# Designing a minibinder against a Eubacteriales glycoside hydrolase

The target is a glycoside hydrolase from Eubacteriales, possibly just one domain of it.

Target sequence: MQIHVVQSGQTLGTIAEQYGISSGRIIIDNELPNPDNLVIGQSLGIRVPETVHTIAEGDSLFSIAQQYKVNPAQILRNNPRIAENEILTPGEQVVITFKGEEPIDNVILNGYAYPFINRNVLRKTLSFLTYQSLFTYGFTSQGDLIPIEDTELIALGKEFGVASIMMLAPMNAEGKFDTQIAHDMFVNKEGQDRLIDNIISTMQEKGYVGLDIDFEFILPEDRQNFIDFIKNVQSRLKPLGLLTLVALAPKTSGEMTGLLYEAHDYPAIGAIADYVLLMTYEWGYT

Starting binder sequence: PDPNLHIVEIIHKKKGVRITIEIDNQTGEALEAFLIQDGKVKEISVSDDRVEALEQGIEILLSVN

The predicted pose of the binder on its target:
Amino acid sequence: MQIHVVQSGQTLGTIAEQYGISSGRIIIDNELPNPDNLVIGQSLGIRVPETVHTIAEGDSLFSIAQQYKVNPAQILRNNPRIAENEILTPGEQVVITFKGEEPIDNVILNGYAYPFINRNVLRKTLSFLTYQSLFTYGFTSQGDLIPIEDTELIALGKEFGVASIMMLAPMNAEGKFDTQIAHDMFVNKEGQDRLIDNIISTMQEKGYVGLDIDFEFILPEDRQNFIDFIKNVQSRLKPLGLLTLVALAPKTSGEMTGLLYEAHDYPAIGAIADYVLLMTYEWGYT
Amino acid sequence: PDPNLHIVEIIHKKKGVRITIEIDNQTGEALEAFLIQDGKVKEISVSDDRVEALEQGIEILLSVN
């Protein structure tokens, strides 16, 4: 993007002609309220379209993104009007790329949602997302899953081309976290095998593409047991093309990080997980 | 996790950098945002408009060395 400072005698039309773009492009990219009355010294961002798509009947954000091999979020980034109202009108143009701008195909967007998330909030975010992570299944040490009401959220994600990630936490049927639940599962080999079987069955039935192991607090004596569990999960998920993700607390809180922090072996976990997630919302309490 | 927040994480596949943006589950407004780089967490400024905040987060992420 380059900056144009409005000079005396310039109109939107003369500026657009100077850069070889439409005046409509300048209006959209700068959200101009008064396009007929530019102010001398006003700064305008100039973005020159490179690849442009004319919307056809039956197009979706996802189908256009697949056609041009770009992340859907790049299309929304380049077309704020579509990001705002999510309407694809046949015959209308959308910019896929701008000259001299880096694509966002190296970027993953993951949104975390509770089953009770405001659906209007979620829908507006889903247009940007690669994944949605649904908080959270609990379990028993004997290998039973404690489910969430995820069916509507998974279906909504599919509507936007967003894949769903199953979250797992040591949470009982009453919604209470307990590090003892995780410990008891770690030392119960039969229960752990049942748990992983039930996780895989659930992922395949519901269409989850990955499992996020979200054990925020584990006992210090379970450090190796946690690593072994992650290895066990990944060994079962990877042949099926399913992702293993692990949520870790960041190493920056001085007062409480010693106990929890020392229980997580970051180098060993990083060597086996497909992704490591840092829980930055915990960070805000230091 | 805070049940009043919808959290979006923006991850660079290659640079080892991430941005988190916290969105109010009731209003849909972007609240706090953080850049995570080299094990360091830095609060960053974003618009309270969710769409603008996500776009700003992507732009910051792509511009980081």

Every structure and binding outcome here comes from computation, and none has been measured.

## The binder's loops, strands and helix

The binder's loop residue Gly28 grazes the target's Val121, while Val41, in its fourth strand, has no lasting contact. Would G28V with V41D make the binder better? Probably not; it looks far worse, and no reliable binding pose emerges. Losing a flexible glycine or putting a charge on a strand might disturb the fold, but the starting design's contacts offer no explanation.

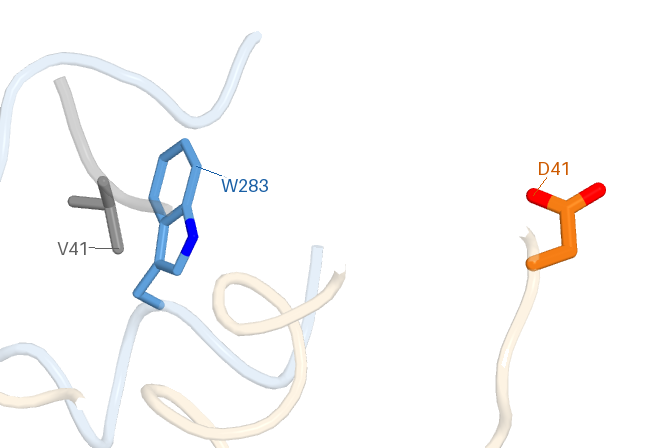
V41D near the target's Trp283, with the variant overlaid on the earlier pose; close-ups show old side chains in gray, new ones in orange and target residues in blue. In every panel, a dashed line is a polar contact in that particular model; the text follows the consensus of the predictions, so the two can differ.

At the binder's N-terminus, Pro1 rests against the target's Tyr114, Phe135 and Tyr281, with a backbone hydrogen bond to Tyr114. Glu32, in the third strand, makes no regular contact. Is P1M with E32R expected to increase affinity? Yes, an increase is expected, and this variant becomes the current lead.

Met1 keeps those contacts and adds the target's Tyr112, while Arg32 only brushes the target. The binder's His12 and Lys15 also gain a hydrogen bond and a salt bridge, respectively, to the target's Glu102. A flexible, nonpolar methionine plausibly fits the aromatic cluster well, though neither replacement is tested alone.

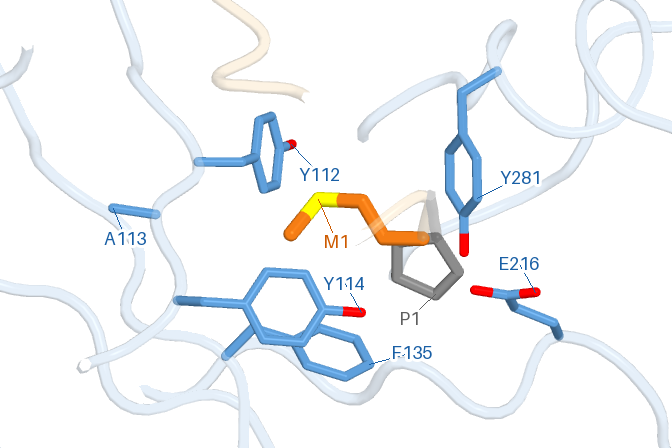
P1M among the target's Tyr112, Tyr114, Phe135 and Tyr281.

In the binder's helix, Glu52 sits near a like charge, the target's Glu31, and Ile58 lies against the target's Ile104, Leu109 and Phe128. What is the predicted effect of E52K with I58E? Negative. The pose shifts, neither new residue holds a contact, and the bonds to the target's Glu102 disappear. Any relief from repulsion is probably outweighed by putting a carboxylate against a hydrophobic patch.

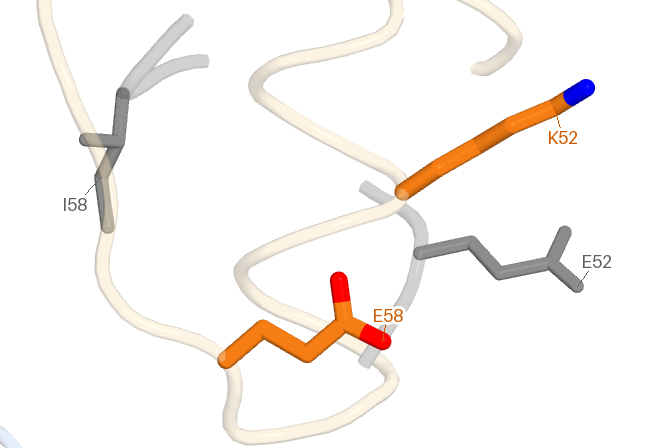
I58E and E52K, with the old binder overlaid on the new pose and no target residue near enough to draw.

His6, in the binder's first strand, touches the target's Gly111, Ile117 and Thr125, and hydrogen-bonds to Thr125 and the Tyr112 backbone. The helix residue Leu54 meets the target's Phe128. Does H6R with L54F sacrifice predicted binding strength? Yes, a great deal, and the model finds no convincing pose. Arginine may be too long and charged for its largely nonpolar site, and phenylalanine may fit poorly where leucine sat.

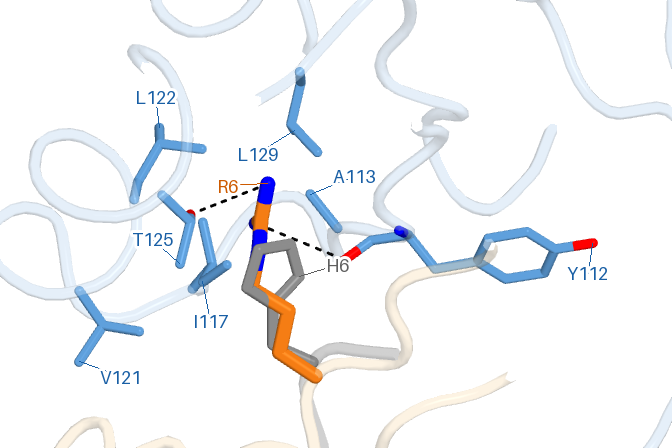
H6R amid the target's Tyr112, Ile117, Leu122 and Thr125.

The binder's Pro3 leans on the target's Tyr114. Along its first strand, Leu5 skims the target's Tyr112 and Ile10 presses on the target's Leu109. Would P3E, L5A and I10D make the binder better? Probably not; it looks much worse, with no dependable pose. Aspartate is a likely culprit, since it favors strands poorly and would put a charge against leucine, but the other replacements may contribute.

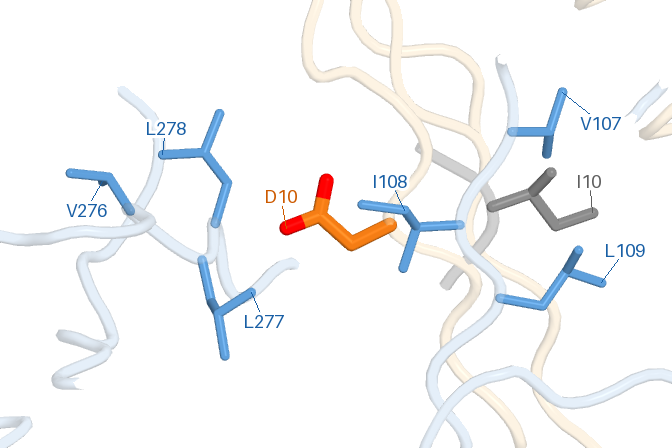
I10D beside the target's Val107, Ile108 and Leu109, with the variant overlaid on the earlier pose.

In the binder's loops, Lys15 forms a salt bridge with the target's Glu102, and Gly39 grazes the target's Lys251 and Thr252. The helix residue Leu62 touches the target's Glu102 and Val107. Are K15R, G39A and L62I expected to increase affinity? No; little change is expected, and the current lead stays. All three new residues make only glancing contacts. The salt bridge is gone, which suggests it is dispensable.

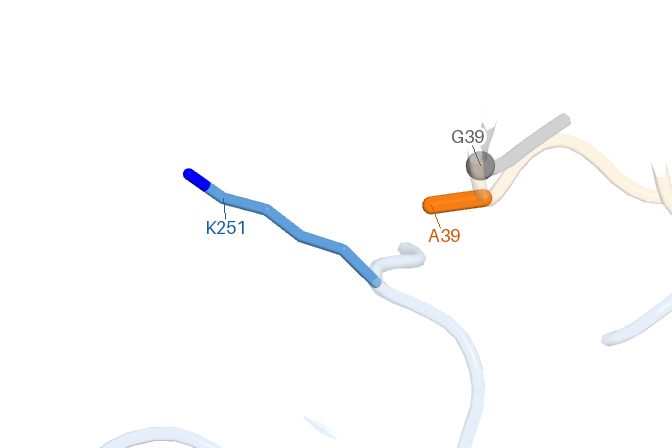
G39A next to the target's Lys251.

## The strand pairing and its surroundings

The binder's Met1 sits in the aromatic cluster, with Pro3 against the target's Tyr114. Its Ile7 pairs backbones with the target's Tyr112 and touches Tyr281, and its Glu52 remains near the target's Glu31. What is the predicted effect of M1L, P3M, I7H and E52Y? Strongly negative.

Leu1 loses the target's Tyr112 and Tyr114, hydrogen bond included. His7 keeps the old contacts, Met3 adds the target's Phe116, and Tyr52 meets the target's Glu31 and Pro80. These gains may not make up for a looser N-terminus and a more polar residue at position 7.

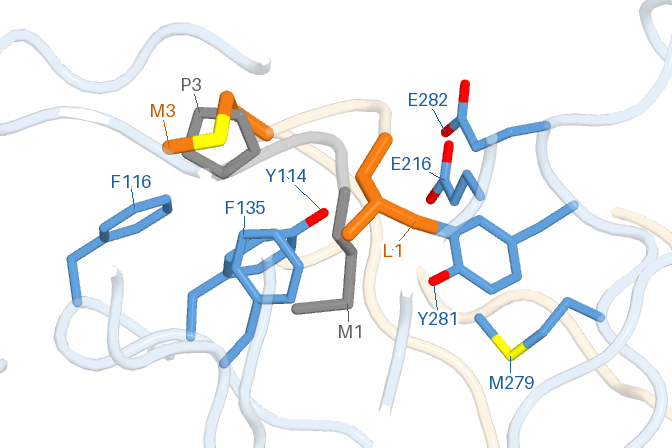
M1L and P3M by the target's Tyr114, Phe116, Phe135 and Tyr281.

Glu9, in the binder's first strand, pairs backbones with the target's Asn110 and hydrogen-bonds to Tyr112. The binder's Asn25 lightly touches the target's loop around Ile117, and its Lys40 grazes the target's Thr252. Do E9V, N25K and K40M sacrifice predicted strength? Yes, heavily.

Val9 preserves the pairing but cannot make the side-chain bond to the target's Tyr112, which may account for part of the loss. Lys25 engages the loop more closely, Met40 has no stable contact, and the bonds to the target's Glu102 vanish.

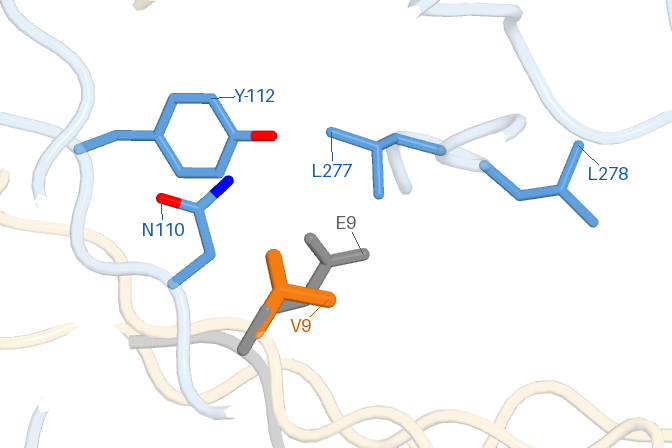
E9V beside the target's Asn110 and Tyr112.

Asp24, in the binder's second strand, brushes the target's Val121, and the binder's Leu54 rests on the target's Phe128. Would D24M with L54W make the binder better? Probably not; it looks far worse, and no trustworthy pose is found. Tryptophan may be too bulky between helix and target, echoing the earlier variant containing L54F.

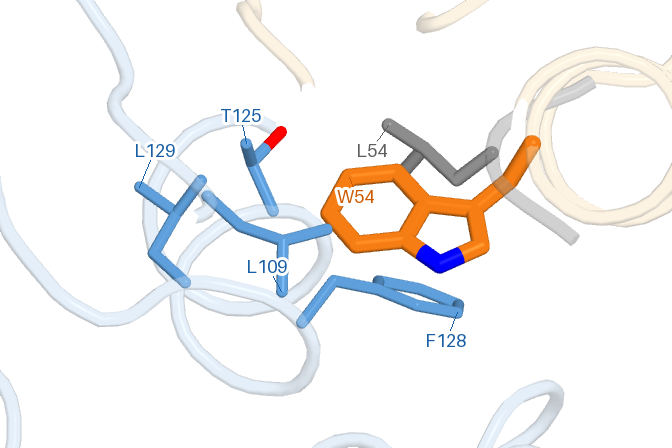
L54W among the target's Leu109, Thr125, Phe128 and Leu129.

In the binder's second strand, Arg18 lies on the target's Leu278 and Asp24 grazes the target's Val121. Its loop residue Ser45 has no regular partner. Are R18M, D24H and S45K expected to increase affinity? Yes, an increase is expected, and all three pass into the current lead.

Their own contacts hardly change, although methionine may be a better neighbor for leucine than charged arginine. Elsewhere, the binder's Thr20 regains the target's Thr280, its Gln26 bonds to the backbone of the target's Phe116, and its Arg50 no longer sits close to the like charge of the target's Lys124. The benefit could be indirect.

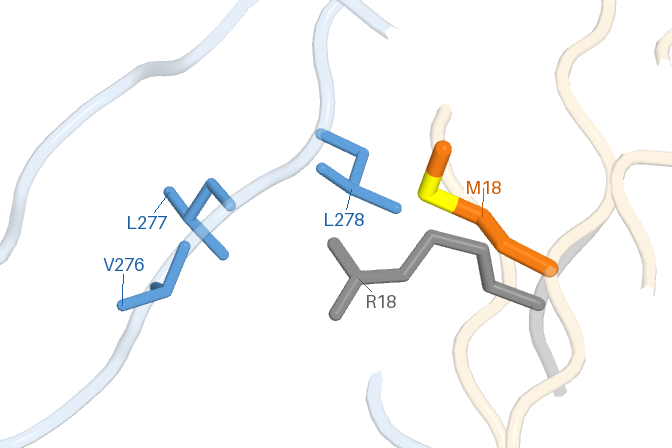
R18M alongside the target's Val276, Leu277 and Leu278.

The binder's Asp2 skims the target's Tyr114 and Tyr285, its second-strand Glu22 has no lasting contact, and its Leu62 touches the target's Glu102 and Val107. How do D2T, E22I and L62M affect predicted binding? Very negatively. Thr2 and Ile22 gain nothing, Met62 loses the target's Val107, and the binder's Pro3 comes off the target's Tyr114. Since an earlier variant tolerated weaker contact at position 62, these modest changes do not readily explain the drop.

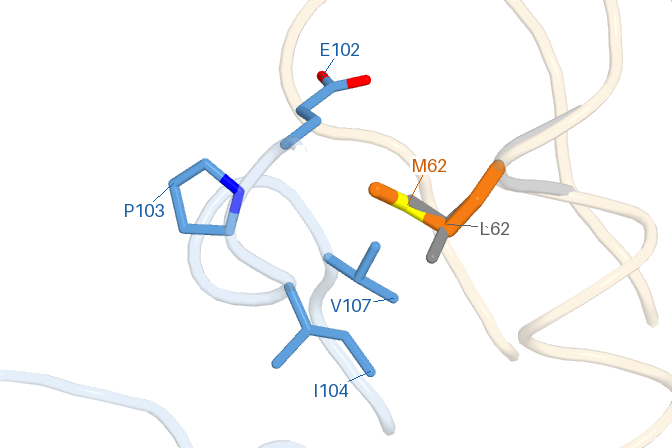
L62M near the target's Glu102, Ile104 and Val107.

The binder's Ile7 pairs with and lies against the target's Tyr112, its loop residue Asp38 has no steady partner, and its Leu54 meets the target's Phe128. Do I7K, D38S and L54V sacrifice predicted strength? Yes, by a wide margin.

Lys7 and Val54 keep the same partners and Ser38 finds none, but the binder's His6, Asn25 and Gln26 each lose a hydrogen bond to the target. Lysine may suit the aromatic surface poorly, and valine is shorter and less helix-friendly than leucine.

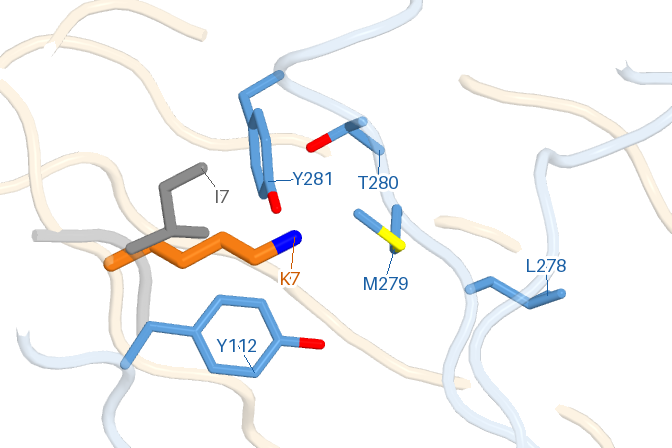
I7K by the target's Tyr112 and Tyr281.

## Both ends of the first strand, and the helix

Just past the binder's first strand, Lys13 pairs backbones with the target's Asn106, bonds to the Asp105 backbone and touches Ile108. The binder's Leu54 still faces the target's Phe128. Would K13E with L54F make the binder better? Probably not; it looks much worse.

Glu13 trades the bond to the target's Asp105 for one to Tyr275, and Phe54 adds the target's Thr125. However, the binder's Glu55 leaves the target's Phe128 and its Leu62 leaves Val107, suggesting that the larger ring unseats the helix.

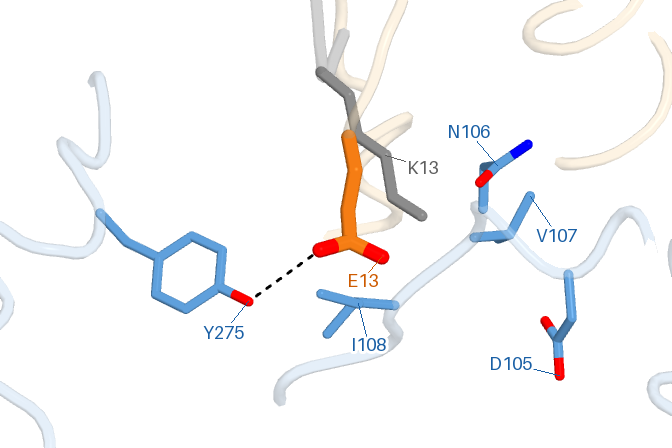
K13E near the target's Asp105, Asn106, Ile108 and Tyr275.

The binder's Ile7 lies on the target's Tyr112, its Lys13 on the target's Asp105, Asn106 and Ile108, and its Leu62 on the target's Glu102 and Val107. Are I7W, K13T and L62N expected to increase affinity? No; a decrease is expected.

Trp7 adds the target's Tyr281, and Thr13 bonds to the target's Asn106 backbone but loses Asp105. Polar Asn62 makes only faint contact, and the binder's Arg50 again nears the target's Lys124. Weaker helix packing and renewed repulsion may outweigh the gains.

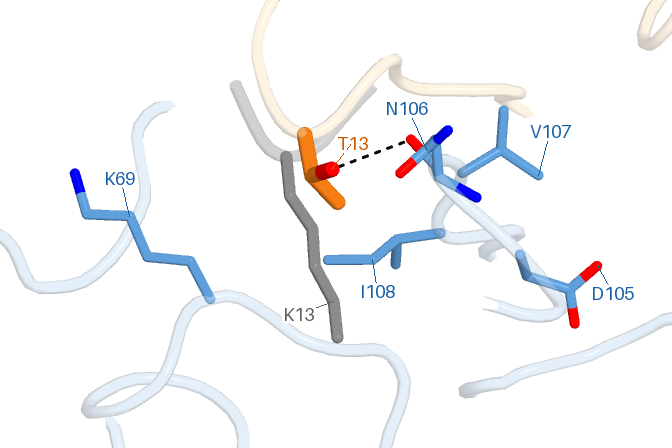
K13T along the target's Asp105, Asn106, Val107 and Ile108.

The binder's His6 touches the target's Gly111, Ile117 and Thr125, with hydrogen bonds to Thr125 and the Tyr112 backbone. Its Thr20 rests on the target's Thr280. In the helix, Ile60 has no regular contact and Leu61 meets the target's Val107. What is the predicted effect of H6Y, T20V, I60K and L61I? Positive, so this variant becomes the current lead.

Tyr6 gives up the backbone bond but keeps the one to the target's Thr125 and extends its packing to Tyr112, Ala113 and Leu122. The other replacements leave their contacts unchanged, while the binder's Arg50 gains bonds to the backbone of the target's Asn120 and Val121. A better-filled pocket at position 6 is a plausible cause, though it is not isolated.

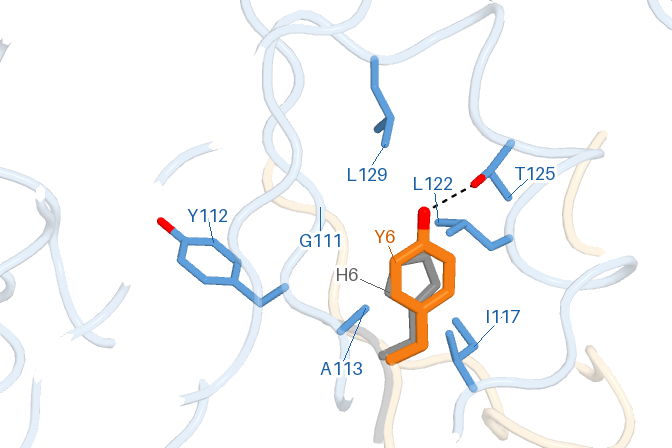
H6Y surrounded by the target's Tyr112, Ala113, Ile117, Leu122 and Thr125.

In the binder's first strand, Leu5 grazes the target's Tyr112 and Tyr114, Ile7 lies on the target's Tyr112 and Tyr281, and Val8 meets the target's Leu109 and Leu129. The helix residue Arg50 bonds to the target's Asn120 and Val121. Do L5F, I7M, V8Y and R50Y sacrifice predicted strength? Yes, substantially.

Phe5 gains nothing, Met7 stops packing against the target's Tyr112, and Tyr8 exchanges the target's Leu109 for Thr125. Tyr50 loses both backbone bonds. Disturbed strand packing and those missing bonds probably matter more than the restored links to the target's Glu102.

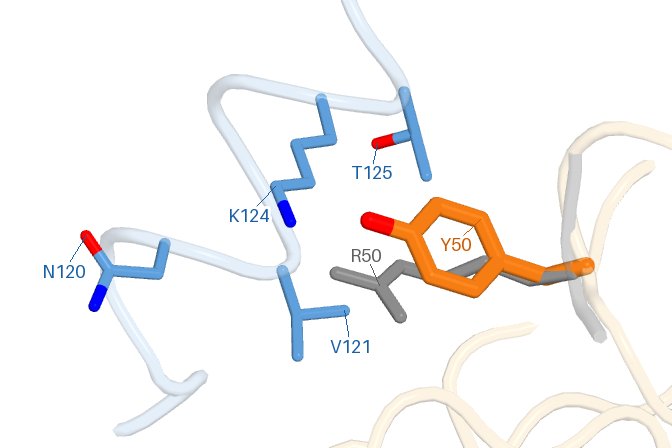
R50Y beside the target's Asn120, Val121, Lys124 and Thr125.

The binder's Tyr6 fills the pocket between the target's Tyr112 and Thr125, its Glu9 bonds to that same Tyr112, and its Val20 touches the target's Thr280. Would Y6N, E9D and V20A make the binder better? Probably not; it looks far worse.

Asn6 reaches only the target's Ile117. Asp9 keeps its backbone pairing but loses the target's Tyr112, while Ala20 still meets Thr280. The binder's Arg50 also loses its backbone bonds. The side chains at 6 and 9 appear too short for their sites.

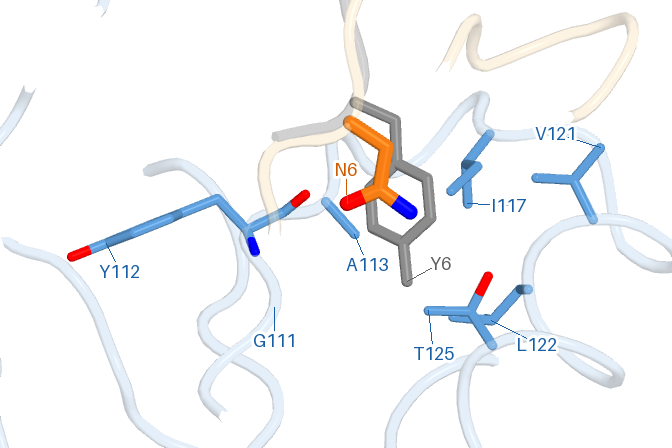
Y6N among the target's Tyr112, Ile117, Leu122 and Thr125.

## The whole interface

The best design overall carries P1M, H6Y, R18M, T20V, D24H, E32R, S45K, I60K and L61I. Its interface is modelled with confidence, and it is predicted to bind far better than the starting design.

Final binder sequence: MDPNLYIVEIIHKKKGVMIVIEIHNQTGEALRAFLIQDGKVKEIKVSDDRVEALEQGIEKILSVN

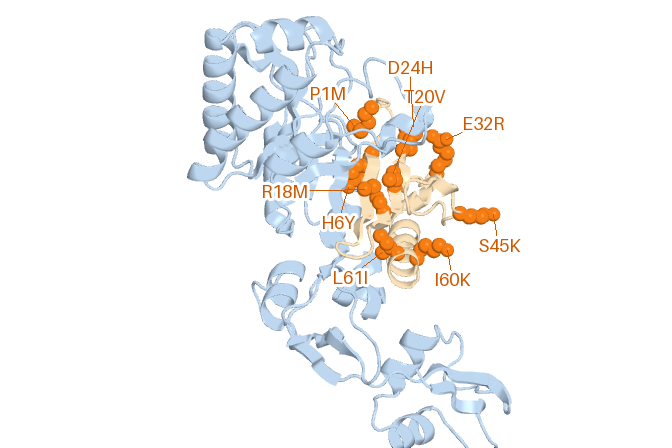
The final complex, with the target in pale blue, the binder in pale orange and side chains that differ from the start as orange spheres.

What does this target want from a binder? Because replacements always come in groups, each preference is an inference. The predictions favor a strand that pairs, through binder positions 7, 9 and 11, with the target's Tyr112, Asn110 and Ile108. Along it they favor tyrosine at 6 to fill the pocket, branched hydrophobic residues at 7, 8 and 10, and glutamate at 9 to reach the target's Tyr112. Methionine suits both position 1, in the aromatic cluster, and position 18, against the target's Leu278.

On the binder's helix, they favor aliphatic residues at 54, 58, 61 and 62, covering the target's Phe128, Leu109, Ile104 and Val107, with arginine at 50 bonding to the target's backbone. Leucine is the safest choice at 54, since every variant with a larger or smaller residue there is predicted to fare far worse. The predictions argue against charges at 6, 7, 10 or 58, against shortening 6 or 9, and against pursuing a salt bridge to the target's Glu102 at the expense of this packing.